# Fitting a minibinder to a dynein motor-region protein from Oikopleura dioica

A proline, flanked by leucines in a loop just ahead of a helix, lay in the middle of the site. It belonged to the target, a dynein heavy chain ATP-binding dynein motor region domain-containing protein from Oikopleura dioica, possibly represented here by a single domain. Nothing was measured at the bench; structures and binding effects alike were model predictions.

Target sequence: MAGVSCGAKDLSDILLKDKSGKIAESGKQVLLVEANTNITPTFLKYQNVNFLMALSQDDMRPDCIRMALIGALRFGKCFIIDIDKLPLYNAIETYMDMIKPGLYKDLLSGEVMKNEYWKQLVKPTDDEPYQGSNFNESQFERFHFVLLTHSVPDKTISDLFYTITIE

Starting binder, 76 residues: SEELIDEAQDVLKKVLRKFRRRYERGDGSFSAETEIELLELHFEFRRLAKEDADGNPPDDDEIRDLIERLEDLAER

Predicted starting complex, target first:
């Protein structure tokens, strides 16, 4: 059971910078749990991250998710999806897999960061910063996928992630 | 009508709260199909509400259909 409890103001060091190295050491992506407050979305939106909301139809378009993912990989940023208070874990997997079958599983397992996987996600029509010559796999170490939930996850879900719980 | 949009919003809120409470009680996980349907009904409500706010009110039958689908989802 990998994880830590902290205040929202600690997220820069704990999540965005992974200063302790615990996220990287876990080999897992992140589940951020804020069950009792709702202040982290505002804080995170002003950080250098790609932030999508599951309750936004525009954000959940496959092309929007794809661009947010490849942008986060390209620039070494957190890619965050806020699922609100709802248990939308299977829905998020479904939307991810519309981009490429098995993408969600490959994201959680870290396969997305290996073997030039990003080549399968970019399109020739993408803007220049997202063309293949601009990807630098050394920056993938700063990349983290983050599910942000405002509801208490069950153990089956929380065991899949490095879990950061906001007090 | 605005009355029906308000009713649809109330029904949607109740359905979302029911799903959250079922999950938090440990009454089992939901299928991907159920989660997607919940989201798609939420998105449809948001679209109808925006059309109404933009001065382009949707047909009352469309709103009633949404309410019925939300109520059906809540009874599963």
């Amino acid at each position: 059971m990998a994880g830590v409890s902290c205040g929202a103001k600690d997220l820069s060091d704990i999540l965005l910078k992974d200063k302790s190295g615990k996220i990287a050491e876990s080999g897992k992506q992140v589940l951020l749990v804020e069950a009792n407050t709702n202040i982290t979305p505002t804080f995170l939106k002003y950080q250098n991250v790609n932030f999508l909301m599951a309750l936004s139809q525009d954000d959940m378009r496959p092309d929007c998710i794809r661009m947010a993912l490849i942008g986060a990989l390209r620039f070494g940023k957190c890619f965050i999806i806020d699922i609100d208070k709802l248990p939308l874990y299977n829905a998020i997997e479904t939307y991810m897999d519309m981009i490429k079958p098995g993408l969600y599983k490959d994201l959680l397992s870290g396969e997305v960061m290996k073997n030039e996987y990003w080549k399968q996600l970019v399109k020739p029509t993408d803007d220049e910063p997202y063309q293949g010559s601009n990807f630098n796999e050394s920056q993938f170490e700063r990349f983290h996928f983050v599910l942000l939930t405002h509801s208490v996850p069950d153990k089956t879900i929380s065991d899949l992630f490095y879990t950061i719980t906001i007090e | 009508s605005e009355e029906l949009i308000d009713e649809a919003q109330d029904v949607l809120k109740k359905v979302l709260r029911k799903f959250r409470r079922r999950y938090e009680r440990g009454d089992g996980s939901f299928s991907a199909e159920t989660e997607i349907e919940l989201l798609e009904l939420h998105f449809e409500f948001r679209r109808l509400a925006k059309e109404d706010a933009d001065g382009n009110p949707p047909d009352d039958d469309e709103i009633r259909d949404l309410i019925e689908r939300l109520e059906d989802l809540a009874e599963r």

The binder approached that proline, Pro87, and its surroundings with two helices and their connecting loop. Each candidate carried substitutions in the binder and was compared with the baseline, the best design up to that point.

## 1. p.Leu16Gln

Leu16, in the binder's first helix, rested against target Leu86. With glutamine there, predicted engagement with the target intensified, and this candidate became the baseline.

Gln16 still touched Leu86, so the local contacts did not explain the gain. Further along the helix, binder Tyr23 reached target Tyr89, and binder Glu24 hydrogen-bonded to the target's Val152 backbone, suggesting that the helix had settled a little differently.

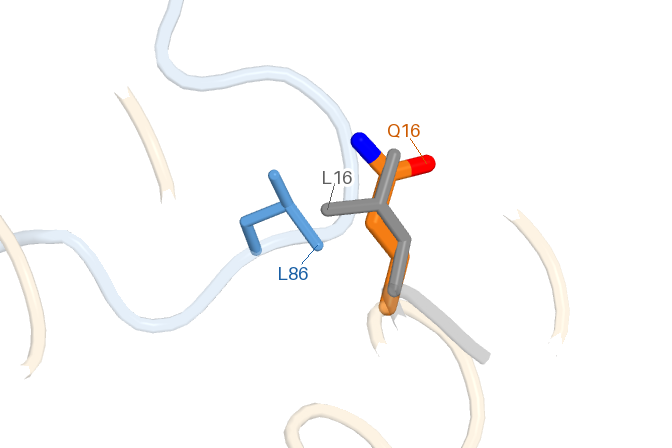
p.Leu16Gln beside target Leu86, with the old side chain in gray, the new one in orange and the target in blue. Each close-up shows one of several predicted models, with close polar atoms joined by dashes; the description keeps to bonds found in a majority of the models.

## 2. p.Phe43Tyr

Phe43, in the binder's second helix, lay across target Leu55, Ser56, Gln57 and Met60. For the tyrosine variant, binding probably persisted about unchanged, and the baseline stayed.

Tyr43 made a hydrogen bond to the target's Ala54 backbone but gave up Met60. The polar gain and the lost packing may have cancelled.

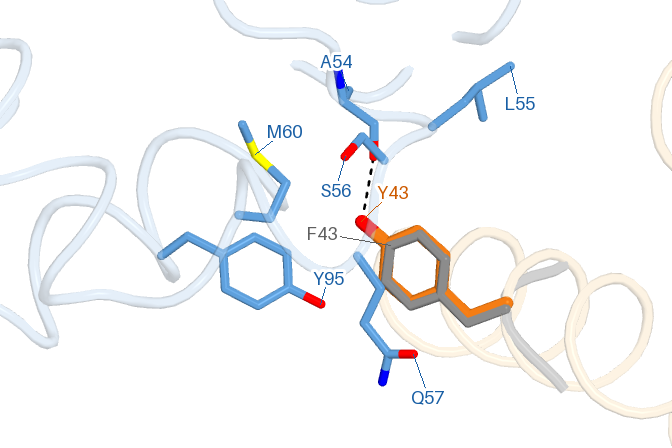
p.Phe43Tyr with target Ala54, Leu55, Ser56, Gln57 and Met60.

## 3. p.Arg20His

Binder Arg20 packed against target Lys85 and Ser151, bringing two positive charges close together. Of the baseline and the histidine variant, the better predicted binder was the baseline, by a wide margin.

His20 touched only Ser151, and binder Glu24 lost its bond to target Val152. Arginine's reach was apparently worth more than any relief from charge repulsion.

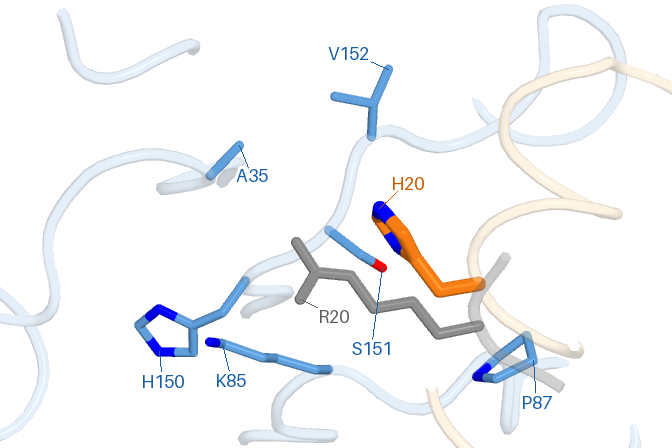
p.Arg20His near target Lys85, Ser151 and Val152.

## 4. p.Arg20Phe

Here phenylalanine replaced the same arginine against target Lys85 and Ser151. The bottom line was poorer predicted binding.

Phe20 kept both neighbours, which may be why it cost less than histidine. However, binder Tyr23 lost its packing on target Tyr89 and Asp154, and the Glu24 bond broke again. A rigid ring seemed to fit less comfortably than a flexible chain.

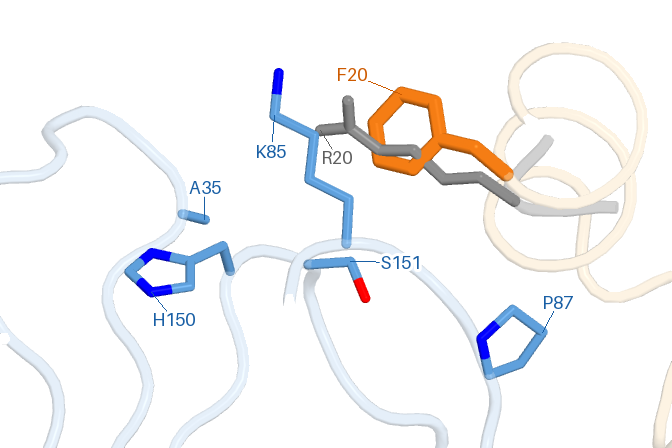
p.Arg20Phe near target Lys85 and Ser151.

## 5. p.Arg20Glu and p.Phe43Gly

This candidate reversed the binder's charge beside target Lys85 and removed the ring covering target Leu55, Ser56, Gln57 and Met60. The effect was a probable, and severe, impairment.

Glu20 touched Ser151 but formed no salt bridge with Lys85, while Gly43 made no lasting contact. Glycine also tends to destabilize helices. Either substitution could have been responsible.

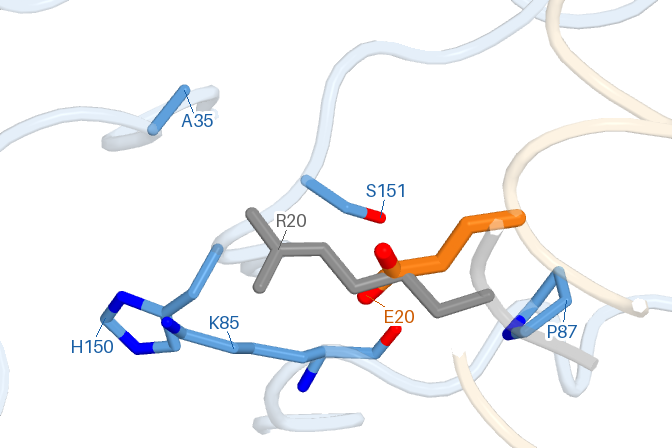
p.Arg20Glu near target Lys85 and Ser151.

## 6. p.Glu35Leu and p.His42Trp

Binder Glu35 packed on target Leu88, Asn90 and Ala91, hydrogen-bonding to the backbone of Tyr89, Asn90 and Ala91 and to the Asn90 side chain. Binder His42 touched target Leu55. With leucine and tryptophan in their places, modelled engagement faded sharply.

Trp42 gained a bond to the Leu55 backbone, but Leu35 merely packed on Pro87 and Leu88. The first turn of a helix exposes backbone NH groups, which a carboxylate can cap and leucine cannot. Losing that cap was the likelier cause, although this pair could not establish it.

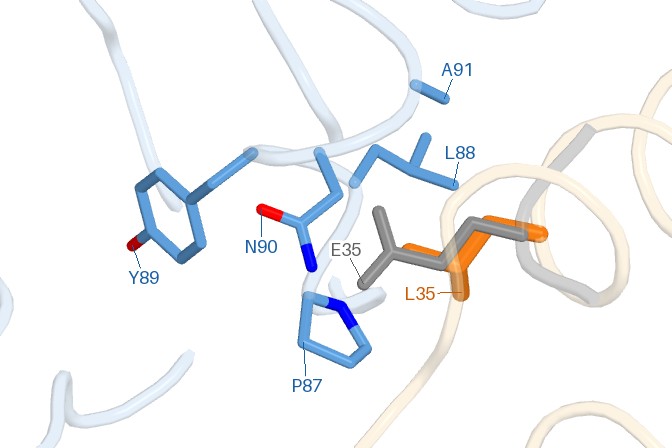
p.Glu35Leu beside target Pro87 through Ala91.

## 7. p.Tyr23Ala and p.His42Tyr

Binder Tyr23 contacted target Pro87, Tyr89, Pro153 and Asp154 and hydrogen-bonded to the Asp154 backbone, while binder His42 leaned on target Leu55. With alanine and tyrosine substituted, respectively, binding probably deteriorated.

Tyr42 retained Leu55, whereas Ala23 reached only Pro87. Prolines pack well against aromatic faces, so removing the ring that bridged two of them plausibly did the damage.

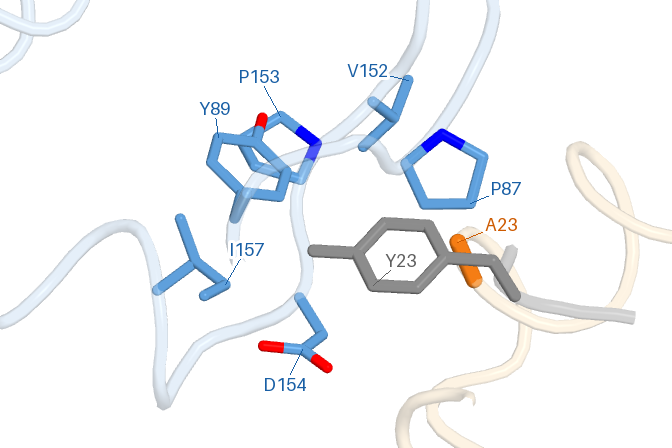
p.Tyr23Ala among target Pro87, Tyr89, Pro153 and Asp154.

## 8. p.Arg20Asp and p.Phe43Gln

Aspartate replaced the binder's arginine against target Lys85 and Ser151, and glutamine replaced its ring over the target's Leu55 to Met60 patch. Between this variant and the baseline, the prediction strongly favored the baseline.

Asp20 only grazed Lys85, so an opposite charge again produced no salt bridge. Gln43 bonded to the Ala54 backbone and kept Leu55 and Gln57, but lost Ser56 and Met60. Reduced packing at both positions probably outweighed the new polar contacts.

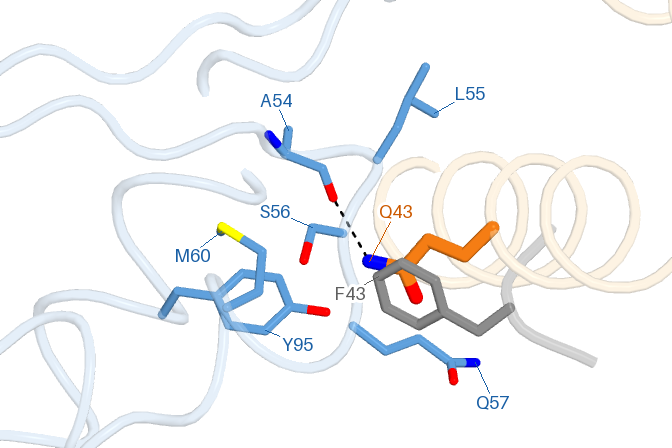
p.Phe43Gln with target Ala54, Leu55, Ser56, Gln57 and Met60.

## 9. p.Glu35Phe

Phenylalanine alone replaced the binder glutamate that capped target Tyr89 through Ala91. The net result was much poorer predicted binding.

Like leucine, Phe35 packed on Pro87 and Leu88 and made none of the glutamate's hydrogen bonds. With no second substitution involved, this argued that hydrophobic bulk could not stand in for the cap.

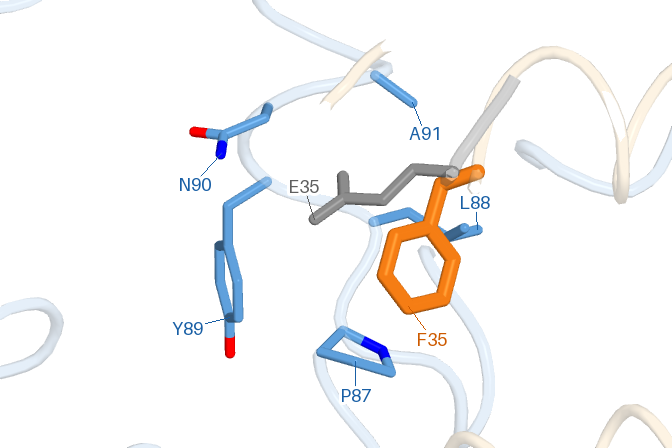
p.Glu35Phe beside target Pro87 through Ala91.

## 10. p.Glu35Asp

Aspartate kept the charge of binder Glu35, the partner of the target's Tyr89 to Ala91 backbone, on a chain one methylene shorter. On the target, this was a probable impairment.

Asp35 just brushed Pro87, Leu88, Asn90 and Ala91, with no hydrogen bonds. It cost less than phenylalanine, but the carboxylate apparently needed glutamate's length to reach the backbone.

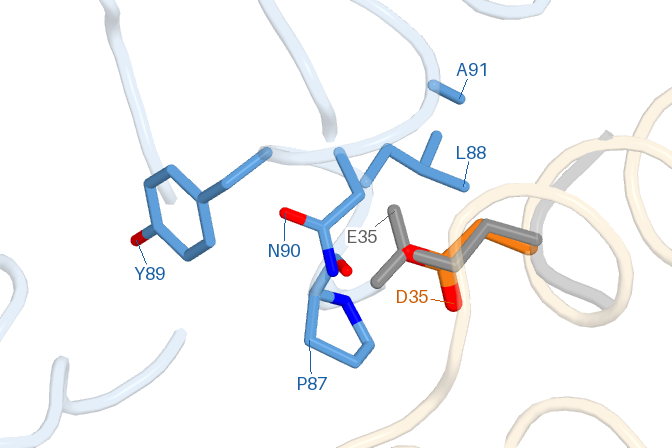
p.Glu35Asp beside target Pro87 through Ala91.

## 11. p.Tyr23Trp and p.Phe43Val

Tryptophan replaced the binder tyrosine between target Pro87 and Pro153, and valine replaced the phenylalanine spanning target Leu55 to Met60. The variant's predicted engagement fell away steeply.

Trp23 added target Ile157 but lost the Asp154 backbone bond, and binder Arg20 left target Lys85. Val43, short and poorly suited to helices, held only Leu55 and Gln57. The blame could not be divided.

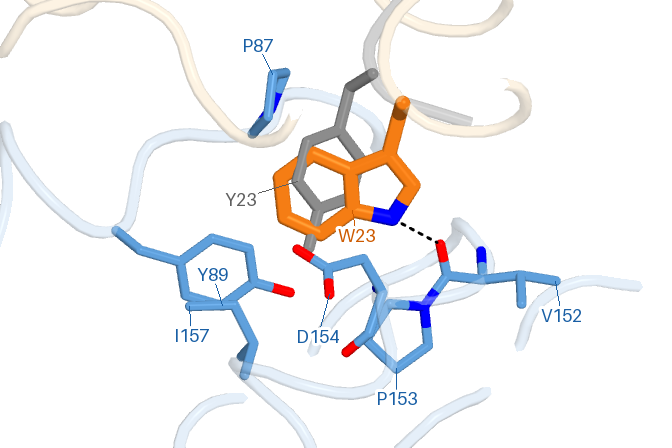
p.Tyr23Trp among target Pro87, Tyr89, Pro153, Asp154 and Ile157.

## 12. p.Arg20Ile and p.His42Leu

Both substitutions were aliphatic, replacing binder Arg20 against target Lys85 and Ser151, and binder His42 against target Leu55. For this variant, binding was expected to weaken.

Ile20 packed on Lys85 and Leu86 but lost Ser151, and Leu42 scarcely met Leu55. Binder Glu35 also lost its bond to the target's Tyr89 backbone. As with phenylalanine at position 20, retaining Lys85 may have limited the loss.

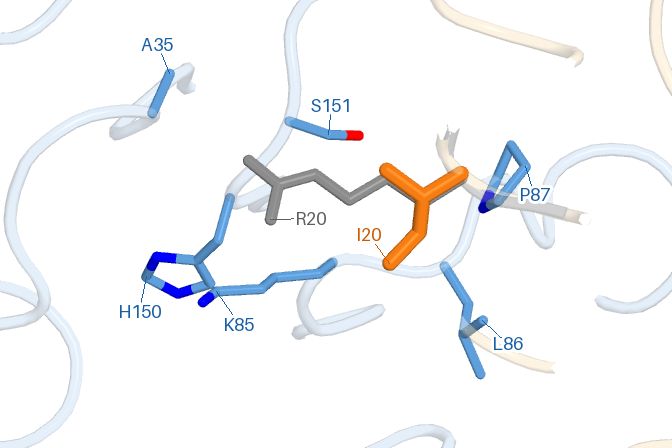
p.Arg20Ile near target Lys85, Leu86 and Ser151.

## 13. p.Tyr23His and p.Phe43Leu

Histidine took over from the binder tyrosine that joined target Pro87 to Asp154, and leucine from the phenylalanine on the target's Leu55 to Met60 patch. Of the two designs, the baseline was predicted to bind far better.

His23 preserved the tyrosine's contacts and added Ile157, although binder Arg20 left target Lys85. Leu43 lost Ser56 and Met60. That pointed toward the missing aromatic ring at position 43, without clearing the histidine.

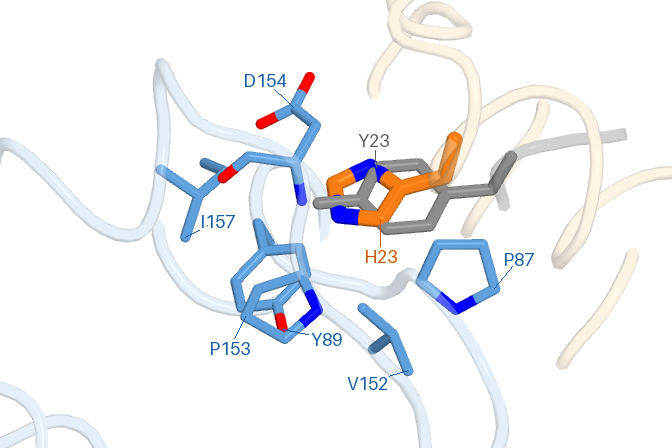
p.Tyr23His among target Pro87, Tyr89, Pro153, Asp154 and Ile157.

## 14. p.Ser29Leu and p.Phe43Trp

Ser29, in the binder's loop, had no persistent contact with the target, while binder Phe43 covered target Leu55, Ser56, Gln57 and Met60. With leucine and tryptophan there, the upshot was improved predicted binding, and both were carried into a new baseline.

Leu29 packed on target Tyr89 and Ile157. Trp43 kept all of the phenylalanine's partners, added Tyr95 and hydrogen-bonded to the Ala54 backbone, presumably through its indole NH. Binder Glu40 also bonded to Tyr95, and binder Glu35 kept its backbone cap despite losing the bond to the Asn90 side chain. Broader hydrophobic coverage was a plausible reason, but neither substitution was tested alone.

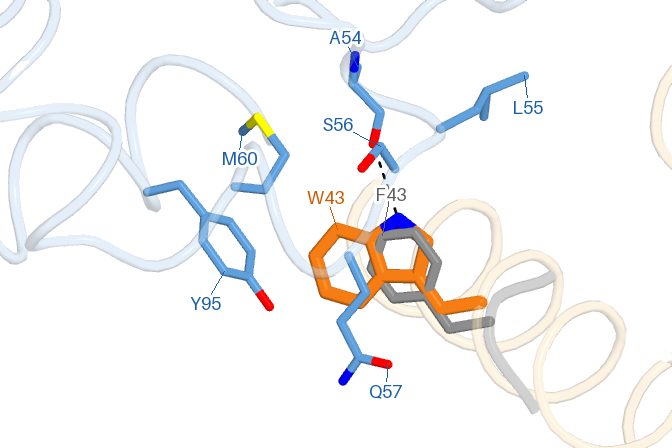
p.Phe43Trp with target Ala54, Leu55, Ser56, Gln57, Met60 and Tyr95.

## 15. p.Glu24Leu and p.His42Ala

In this baseline, binder Glu24 hydrogen-bonded to target Ser151 and the Val152 backbone, and binder His42 still touched target Leu55. Substituting leucine and alanine amounted to a probable impairment.

Leu24 packed on Val152 without either bond, Ala42 hardly reached Leu55, and binder Leu29 lost target Ile157. Both the missing hydrogen bonds and the thinner packing may have contributed.

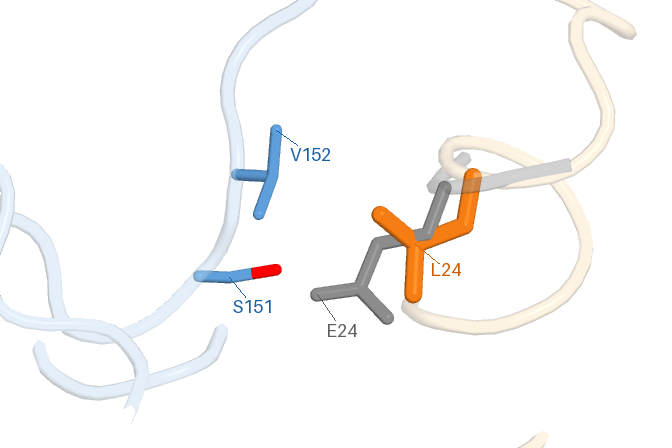
p.Glu24Leu beside target Ser151 and Val152.

## The final design and what the target wanted

The best design was candidate 14, carrying p.Leu16Gln, p.Ser29Leu and p.Phe43Trp. It was predicted to bind far better than the starting design, with a confidently modelled interface.

Final sequence: SEELIDEAQDVLKKVQRKFRRRYERGDGLFSAETEIELLELHWEFRRLAKEDADGNPPDDDEIRDLIERLEDLAER

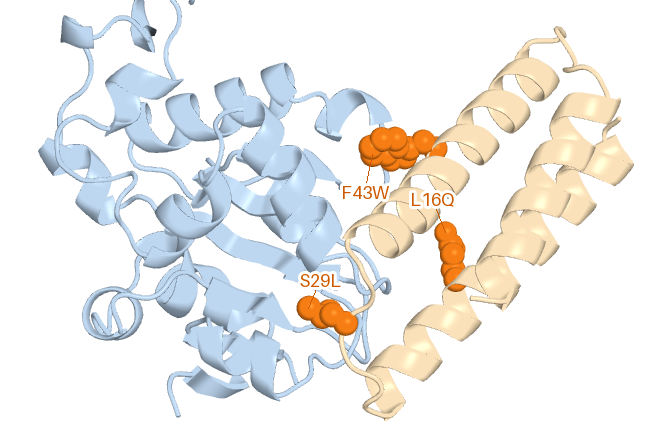
The final complex, with the target in pale blue, the binder in pale orange and the side chains that differ from the start as orange spheres.

The predictions favored glutamate at binder position 35, long enough to cap the target's Tyr89 to Ala91 backbone. At position 43 they favored a large aromatic over target Leu55 through Met60: tyrosine matched phenylalanine, and tryptophan did better in company with Leu29, which covered target Tyr89 and Ile157.

On the binder's first helix, they favored glutamine over leucine at 16, and arginine at 20 despite the nearby target Lys85. The best design also retained Tyr23 between the target's prolines, Glu24 bonded to its Ser151 and Val152, and His42 against its Leu55, though these were only ever changed in pairs.

The changes to avoid were shortening Glu35 or making it hydrophobic, and replacing Arg20 simply because its charge looked misplaced. Every candidate with a non-aromatic residue at 43 also had much poorer predicted binding, although each carried a second substitution.